User: The target is a cystatin domain-containing protein from Ostreidae.

Target sequence: MNGQGVIALAFLLAVVSQAQGQGRGVPGGLSEQQMAGPGEQALVAKSRKEIIRRLPSWFDRPVGPFKALTYRTQTVAGTNYFIKVEIQEPRPRFIHVRINATLNNRSKVGGVKVARQYDPILYF

Starting minibinder, the initial reference: SVLEEDKALGYTFKVKPNKNGIEVQVASDKDGEELMEVKVEDLIAFVKKNLPEFKGKSDLAPIRVYFKAVAKLLKEEEEEEAQQ

A model of the two together, with the target as the first chain:
Amino acid sequence: MNGQGVIALAFLLAVVSQAQGQGRGVPGGLSEQQMAGPGEQALVAKSRKEIIRRLPSWFDRPVGPFKALTYRTQTVAGTNYFIKVEIQEPRPRFIHVRINATLNNRSKVGGVKVARQYDPILYF
Amino acid sequence: SVLEEDKALGYTFKVKPNKNGIEVQVASDKDGEELMEVKVEDLIAFVKKNLPEFKGKSDLAPIRVYFKAVAKLLKEEEEEEAQQ
């Protein structure tokens, strides 16, 4: 039972990653902005340590939990997720994160930008 | 005020109310660090949309499926980081 439950859980995360494979072909521009869901939130949570390593030295530490707000995607070899993330503690701050996601739940942070709450998500 | 709690792979999830509604909080057992929060209704909808076999099940089943997926993902990342 537990092994079958683990397989179902891995399939759930692979469904998030399938958007990458379906986007293979000619790399395009950024998608329309979308509200982040539980898949994007999990991707950000997975990437927490990589994101923190890329924050500038002047960014106050320790940082609180990351909340994914909105995102856009770009079809590449895989999918680039450009995600607006709120860090509420110690006070509300915002970043944009680029995460390249590939099959089998692999992902890598490709960039982090400090942003203002209402900055549009742009290519970087 | 914790409504449900479960543990897997060194992570704890708690279902609890807060100012944004009822959320699932995921934290590391190692240091208590809160890693993420997700609204329960969004999480249930996400699981049921992507795994249709959960549409007839109680709401706790999709929550636990999501948590186990996230716990596995976080554990695999932790192991990958340790090898660097």

All structures and shifts in binding here are predictions, not measurements. What does E81A do in the binder?

Advisor: It ranks far worse. Glu81, on the binder's second helix, forms a salt bridge with target Arg53. Alanine is short and uncharged and makes no lasting contact, which may account for the drop.

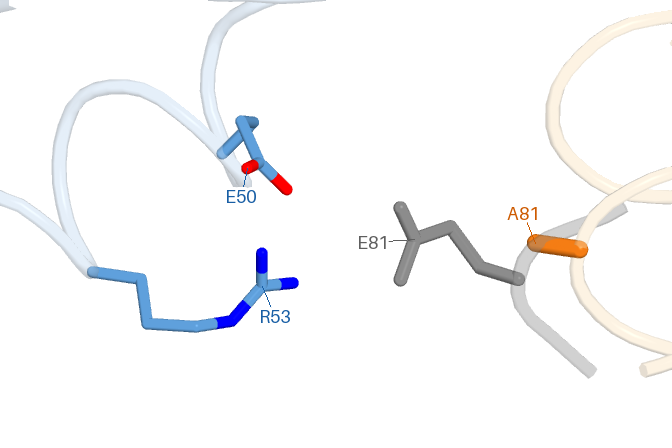
E81A near target Glu50 and Arg53, with the old side chain in gray, the new one in orange and target residues in blue. In every panel, a dashed line is a polar contact in that particular model; the discussion ignores those that don't recur across predictions.

User: And E81Q?

Advisor: This too is predicted to diminish binding sharply. Glutamine has about the reach of glutamate, but it gives up the salt bridge and only grazes target Glu50. That suggests length alone is not enough here.

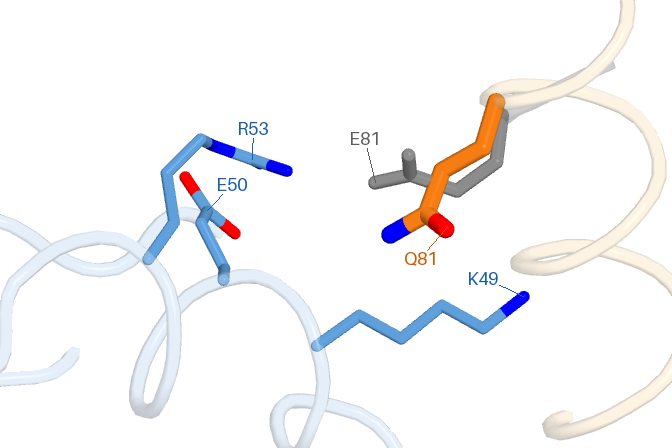
E81Q with target Lys49, Glu50 and Arg53.

User: What about E80R?

Advisor: The mutant ranks much lower. Binder Glu80, also on the second helix, pairs with target Arg106, whereas arginine puts a positive charge near both Arg106 and Lys46. Repulsion is a likely cause. The binder shifts, and its Glu77 loses a salt bridge to target Lys46.

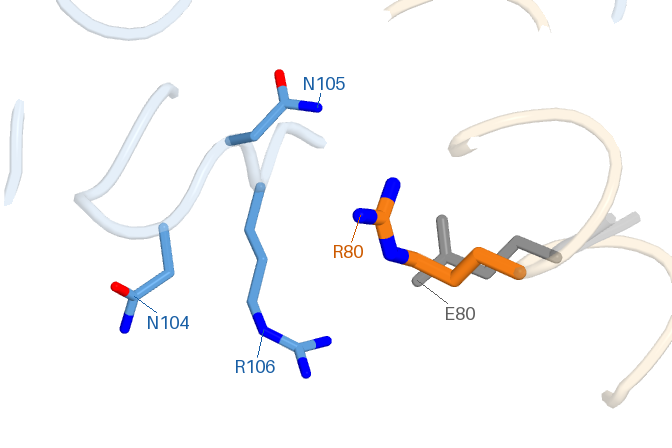
E80R beside target Asn104, Asn105 and Arg106.

User: How does F46W+R64S+V70T+L73S fare?

Advisor: It is predicted to be strongly deleterious. In the reference, Phe46 on the first helix rests against target Val16, Pro38 and Gly39, and Leu73 on the second meets target Leu13 and Lys46. Binder Arg64 and Val70 make little or no contact. The mutant cannot be placed reliably, so crowding by tryptophan and lost hydrophobic contact at serine 73 are only possibilities.

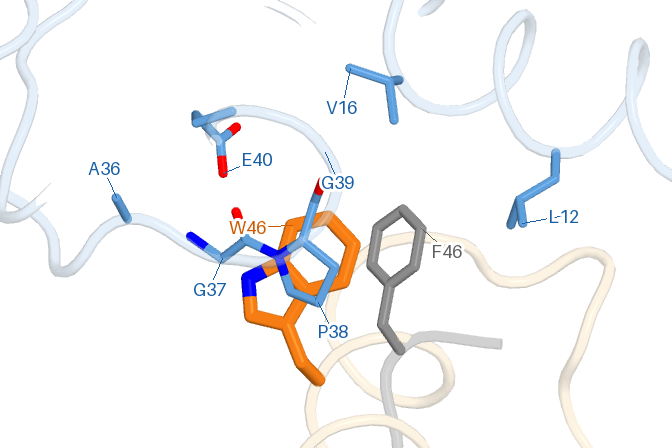
F46W overlaid on the reference pose, with target Leu12, Val16, Pro38 and Gly39.

User: What happens with N50H+L51Q+V65A+K68R?

Advisor: Affinity is expected to fall steeply. Binder residues 50 and 51, where the first helix runs into a loop, trade faint contacts with target Leu12 and Ala8 for packing against Phe11. On the second helix, Ala65 loses valine's contact with target Leu9, and residue 68 stays unengaged. The binder also moves, and no single change can be blamed.

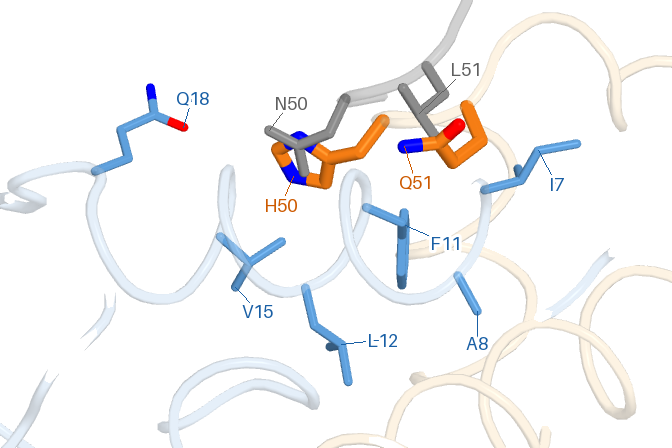
N50H+L51Q near target Ala8, Phe11 and Leu12.

User: And E37V+L43N+K72V+L74F?

Advisor: It ranks far below the reference. Binder Leu74 originally lies against target Ala45, while Glu37 and Leu43 just brush target Gln41 and Pro38, respectively. Binder Lys72 has no stable partner. With no dependable arrangement for the mutant, the contacts do not reveal the cause.

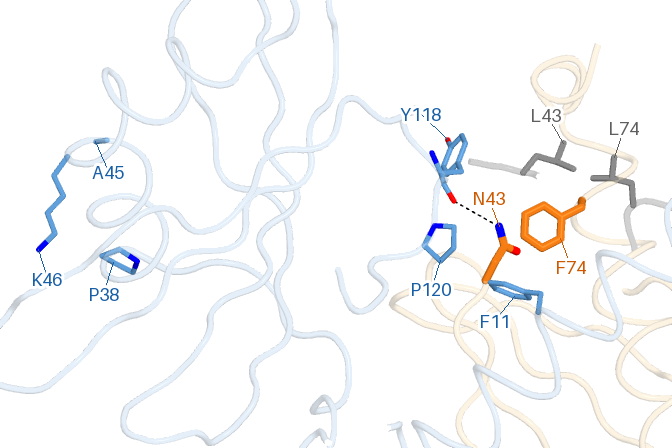
L74F+L43N with target Phe11, Pro38, Ala45 and Lys46.

User: What does E77H do?

Advisor: It is expected to reduce affinity greatly. Glu77, on the binder's second helix, lies along target Lys46 and pairs with its charge, though it also sits near the negative Glu50. Histidine is mostly neutral and its ring has a different shape, so it may replace neither the salt bridge nor the packing. Its own contacts are uncertain.

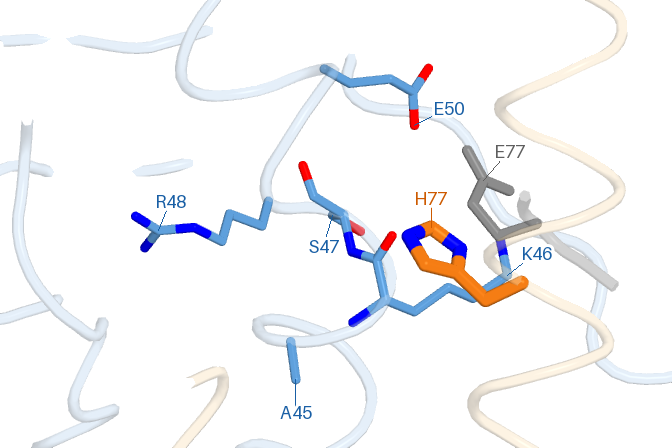
E77H overlaid on the reference pose, near target Lys46 and Glu50.

User: How about F46V?

Advisor: This change is predicted to be highly deleterious, and it leaves the binder's placement unresolved. Valine is still hydrophobic, but probably too short to span target Val16, Pro38 and Gly39 as the phenylalanine ring does.

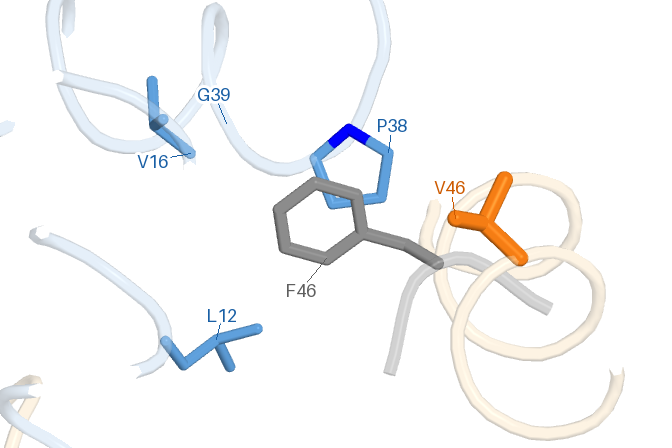
F46V set on the reference pose, with target Leu12, Val16, Pro38 and Gly39.

User: Where does E33D+R64K+V65A+A82E rank?

Advisor: Much lower, with no trustworthy model of the complex. Glu33, in a binder loop, forms a salt bridge with target Arg48, and binder Val65 touches target Leu9. Shortening either side chain could weaken its contact. Binder residues 64 and 82 have no steady contacts to lose.

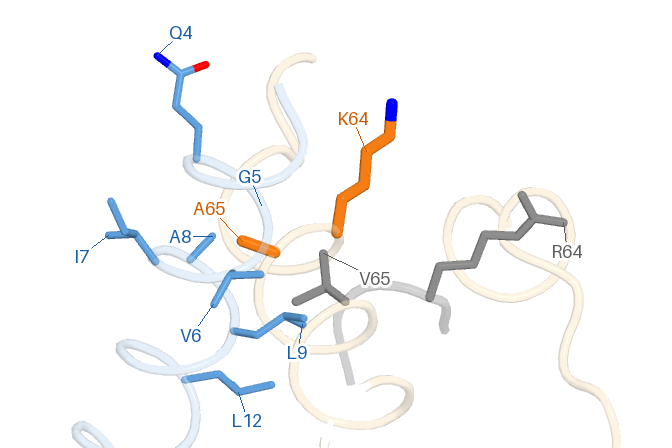
V65A+R64K set on the reference pose, near target Gly5, Ala8, Leu9 and Leu12.

User: What about E34F+L35W+L43V+L74V?

Advisor: Binding is predicted to diminish markedly. In the reference, loop residue Glu34 meets target Pro65, Leu74 meets target Ala45, and Leu35 and Leu43 only skim the surface. Adjacent aromatic rings might crowd the area around Pro65, or Val74 might fall short, but the mutant's geometry is too uncertain to tell.

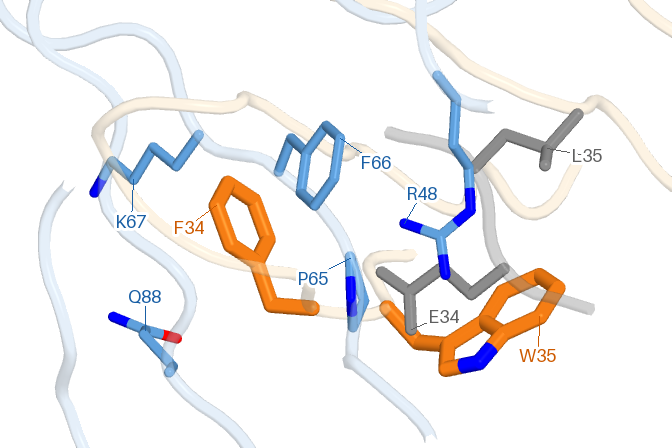
E34F+L35W overlaid on the reference pose, with target Arg48, Pro65, Phe66 and Lys67.

User: And A8D+N50H+V65A+L74F?

Advisor: This mutant ranks far worse and has no clear docking position. It alters the binder side chains facing target Leu9 and Ala45, shrinking Val65 and enlarging Leu74. Binder Ala8 and Asn50 have little or no contact beforehand, but the effects cannot be separated.

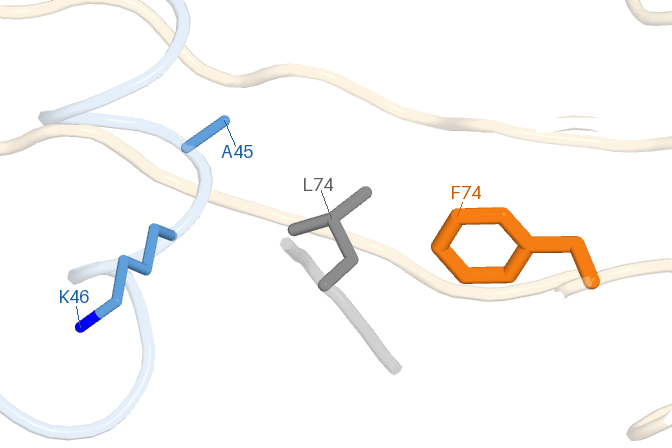
L74F placed on the reference pose, beside target Ala45 and Lys46.

User: How does E34I+M36I+Y66V+L73H do?

Advisor: A large reduction in affinity is expected. All these binder positions touch the target in the reference: Glu34 at Pro65, Met36 at Gln41 and Ala45, Tyr66 at Pro38, and Leu73 at Leu13 and Lys46. Tyr66 also hydrogen-bonds to the Pro38 backbone, which a valine side chain cannot do. That may contribute, though the new contacts cannot be established.

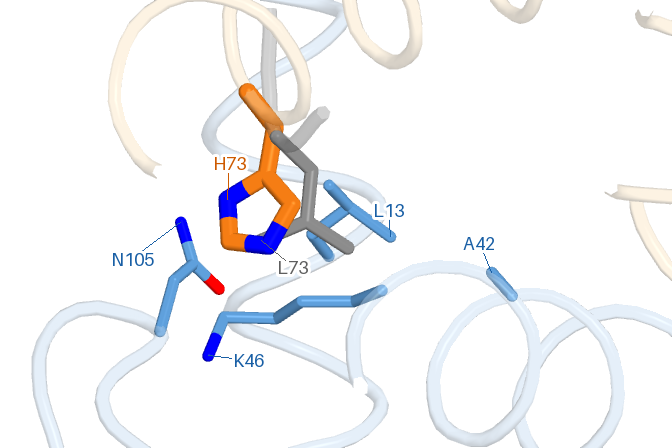
L73H placed on the reference pose, with target Leu13, Ala42, Lys46 and Asn105.

User: What does V65A do alone?

Advisor: It ranks far lower, and the binder no longer has a well-defined position. Alanine lacks valine's branching methyl groups, so lost hydrophobic contact with target Leu9 is a plausible reason. This change could also explain much of the drop in the earlier mutants that contain it.

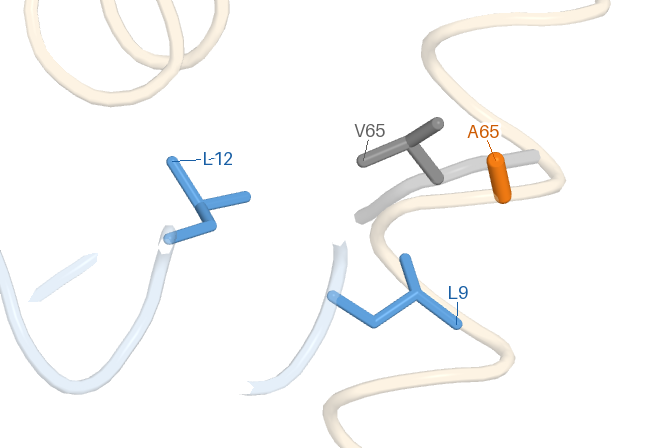
V65A overlaid on the reference pose, near target Leu9 and Leu12.

User: What about M36L?

Advisor: It is predicted to boost binding, and this mutant becomes the reference. Met36, on the binder's fourth strand, lies against Gln41 and Ala45 in a target helix. Leucine keeps both contacts and adds target Ala42. Its branched, less flexible side chain probably fits more snugly over these small alanines.

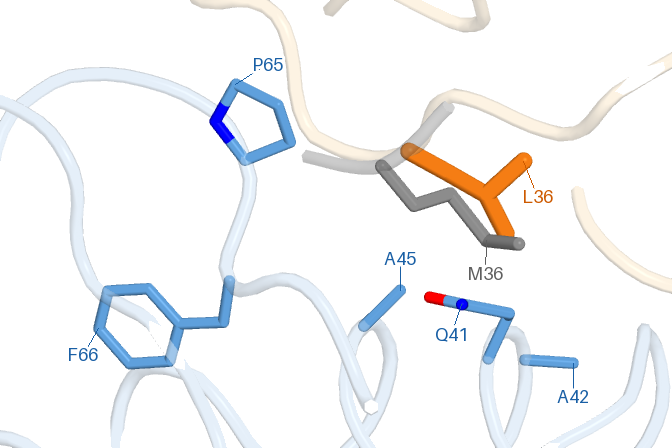
M36L with target Gln41, Ala42 and Ala45.

User: How does E34L+L43I+L74F+E77Q compare with that?

Advisor: It ranks better and becomes the reference, with M36L retained. Binder Phe74 keeps target Ala45 and also reaches Lys46. Binder Gln77 gives up the salt bridge to Lys46 but still lies against it, and a hydrogen bond to target Glu50 replaces the close approach of like charges. Binder Leu34 still meets target Pro65, and Ile43 remains marginal at target Pro38.

Elsewhere, binder Glu37 gains a backbone hydrogen bond to target Lys67, and binder Glu81 loses its bridge to Arg53, so that pair seems dispensable in this setting. Broader packing and reduced repulsion may explain the gain, but no change is isolated.

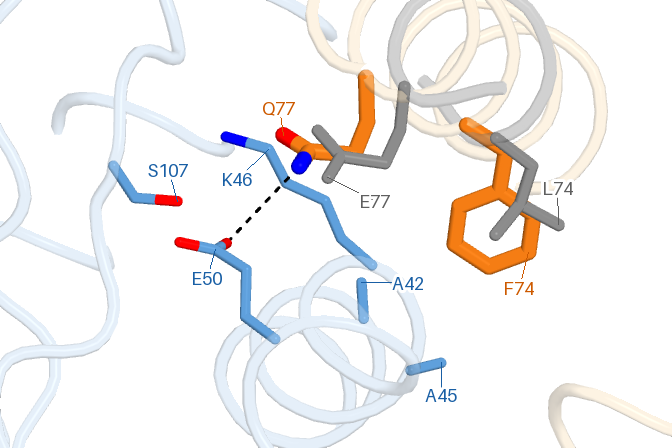
E77Q+L74F with target Ala42, Ala45, Lys46 and Glu50.

User: And E23R+E33K+L36A+K68M?

Advisor: The combination is predicted to be severely deleterious, with no reliable bound arrangement. Binder Lys33 reverses the charge that pairs with target Arg48, and Ala36 removes most of the side chain covering target Gln41, Ala42 and Ala45. Either could be costly, whereas binder residues 23 and 68 make only glancing contacts in the reference.

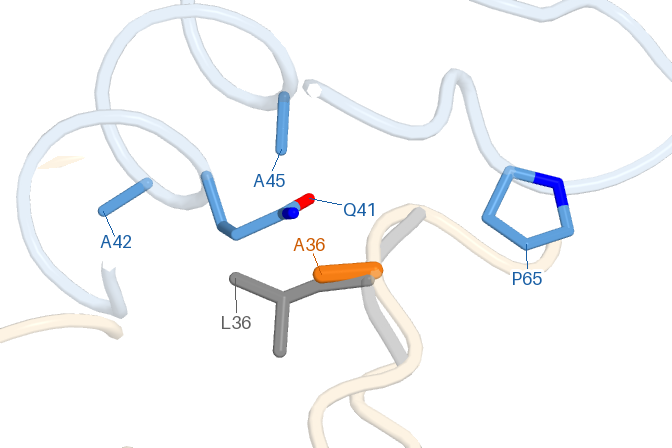
L36A set on the reference pose, with target Gln41, Ala42, Ala45 and Pro65.

User: What does E33W do?

Advisor: It ranks much worse. Binder Trp33 still lies against target Arg48 and makes a backbone hydrogen bond with it, but the salt bridge is gone. The binder also loses the Glu37 bond to target Lys67 and the Glu81 contact with target Lys49. An aromatic ring appears to be a poor substitute for negative charge here.

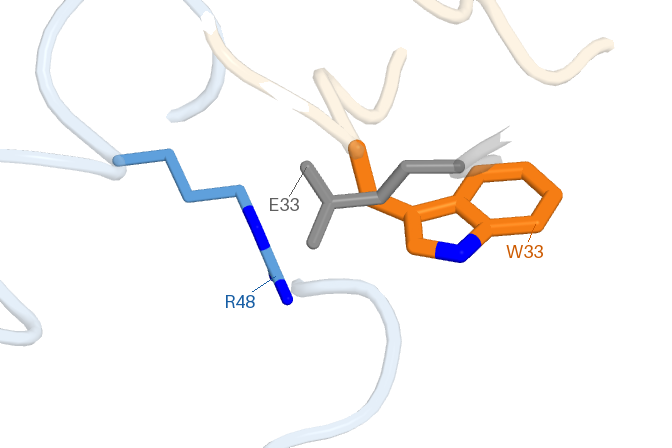
E33W beside target Arg48.

User: How about E23K+L36Y+L73Y+E81D?

Advisor: It is expected to reduce affinity substantially. Binder Tyr36 keeps leucine's partners, while Tyr73 keeps target Lys46 and exchanges Ala42 for Leu13 and Leu43. Binder Lys23 and Asp81 make no lasting contact, so the packing against target Lys49 disappears. The binder shifts, perhaps to accommodate the bulkier tyrosines, though any of the changes could contribute.

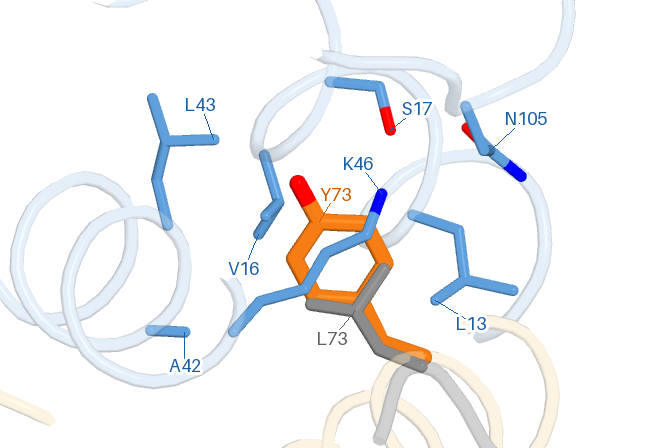
L73Y with target Leu13, Ala42, Leu43 and Lys46.

User: And R64K?

Advisor: It is predicted to be neutral, and the reference stays as it is. Neither side chain engages the target steadily from this second-helix position, and both are positive. Binder Glu37 loses its hydrogen bond to target Lys67, which suggests that bond matters little.

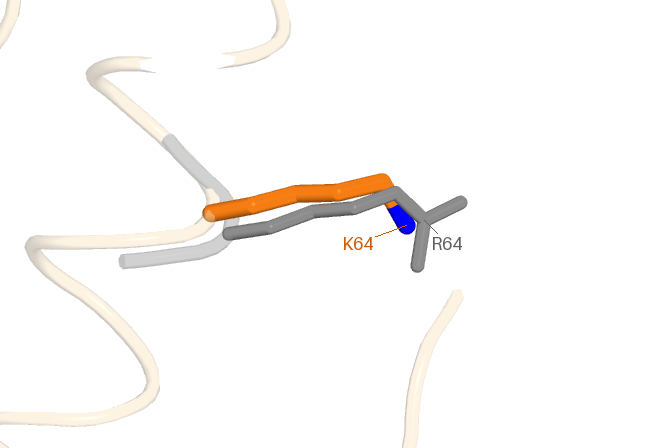
R64K, with no target residue close enough to be drawn.

User: Which design ranks highest overall?

Advisor: The one carrying E34L+M36L+L43I+L74F+E77Q. It ranks far better than the start, and its interface is predicted with confidence.

Its sequence is: SVLEEDKALGYTFKVKPNKNGIEVQVASDKDGELLLEVKVEDIIAFVKKNLPEFKGKSDLAPIRVYFKAVAKLFKEQEEEEAQQ

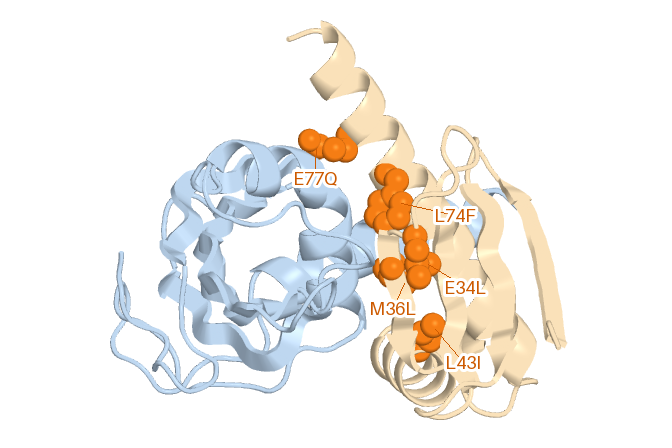
The whole final complex, with the target in pale blue, the binder in pale orange and side chains that differ from the start as orange spheres.

User: What does this target want from a binder?

Advisor: The predictions favor well-fitted hydrophobic side chains against the target's helices. That means Leu36 over target Gln41, Ala42 and Ala45, Phe46 across target Val16, Pro38 and Gly39, and Val65 on target Leu9. The best design also has Tyr66 bonded to the target's Pro38 backbone, Leu73 and Phe74 around target Lys46, and Gln77 bonded to target Glu50, although the evidence for these comes from combined changes.

They also favor acidic binder residues near the target's arginines, especially Glu33 at Arg48. Glu80 and Glu81 look worth keeping, even though their starting salt bridges are not among the final contacts. The changes to avoid are shrinking binder residue 46 or 65, removing the charge at 33, and placing arginine at 80 or histidine at 77.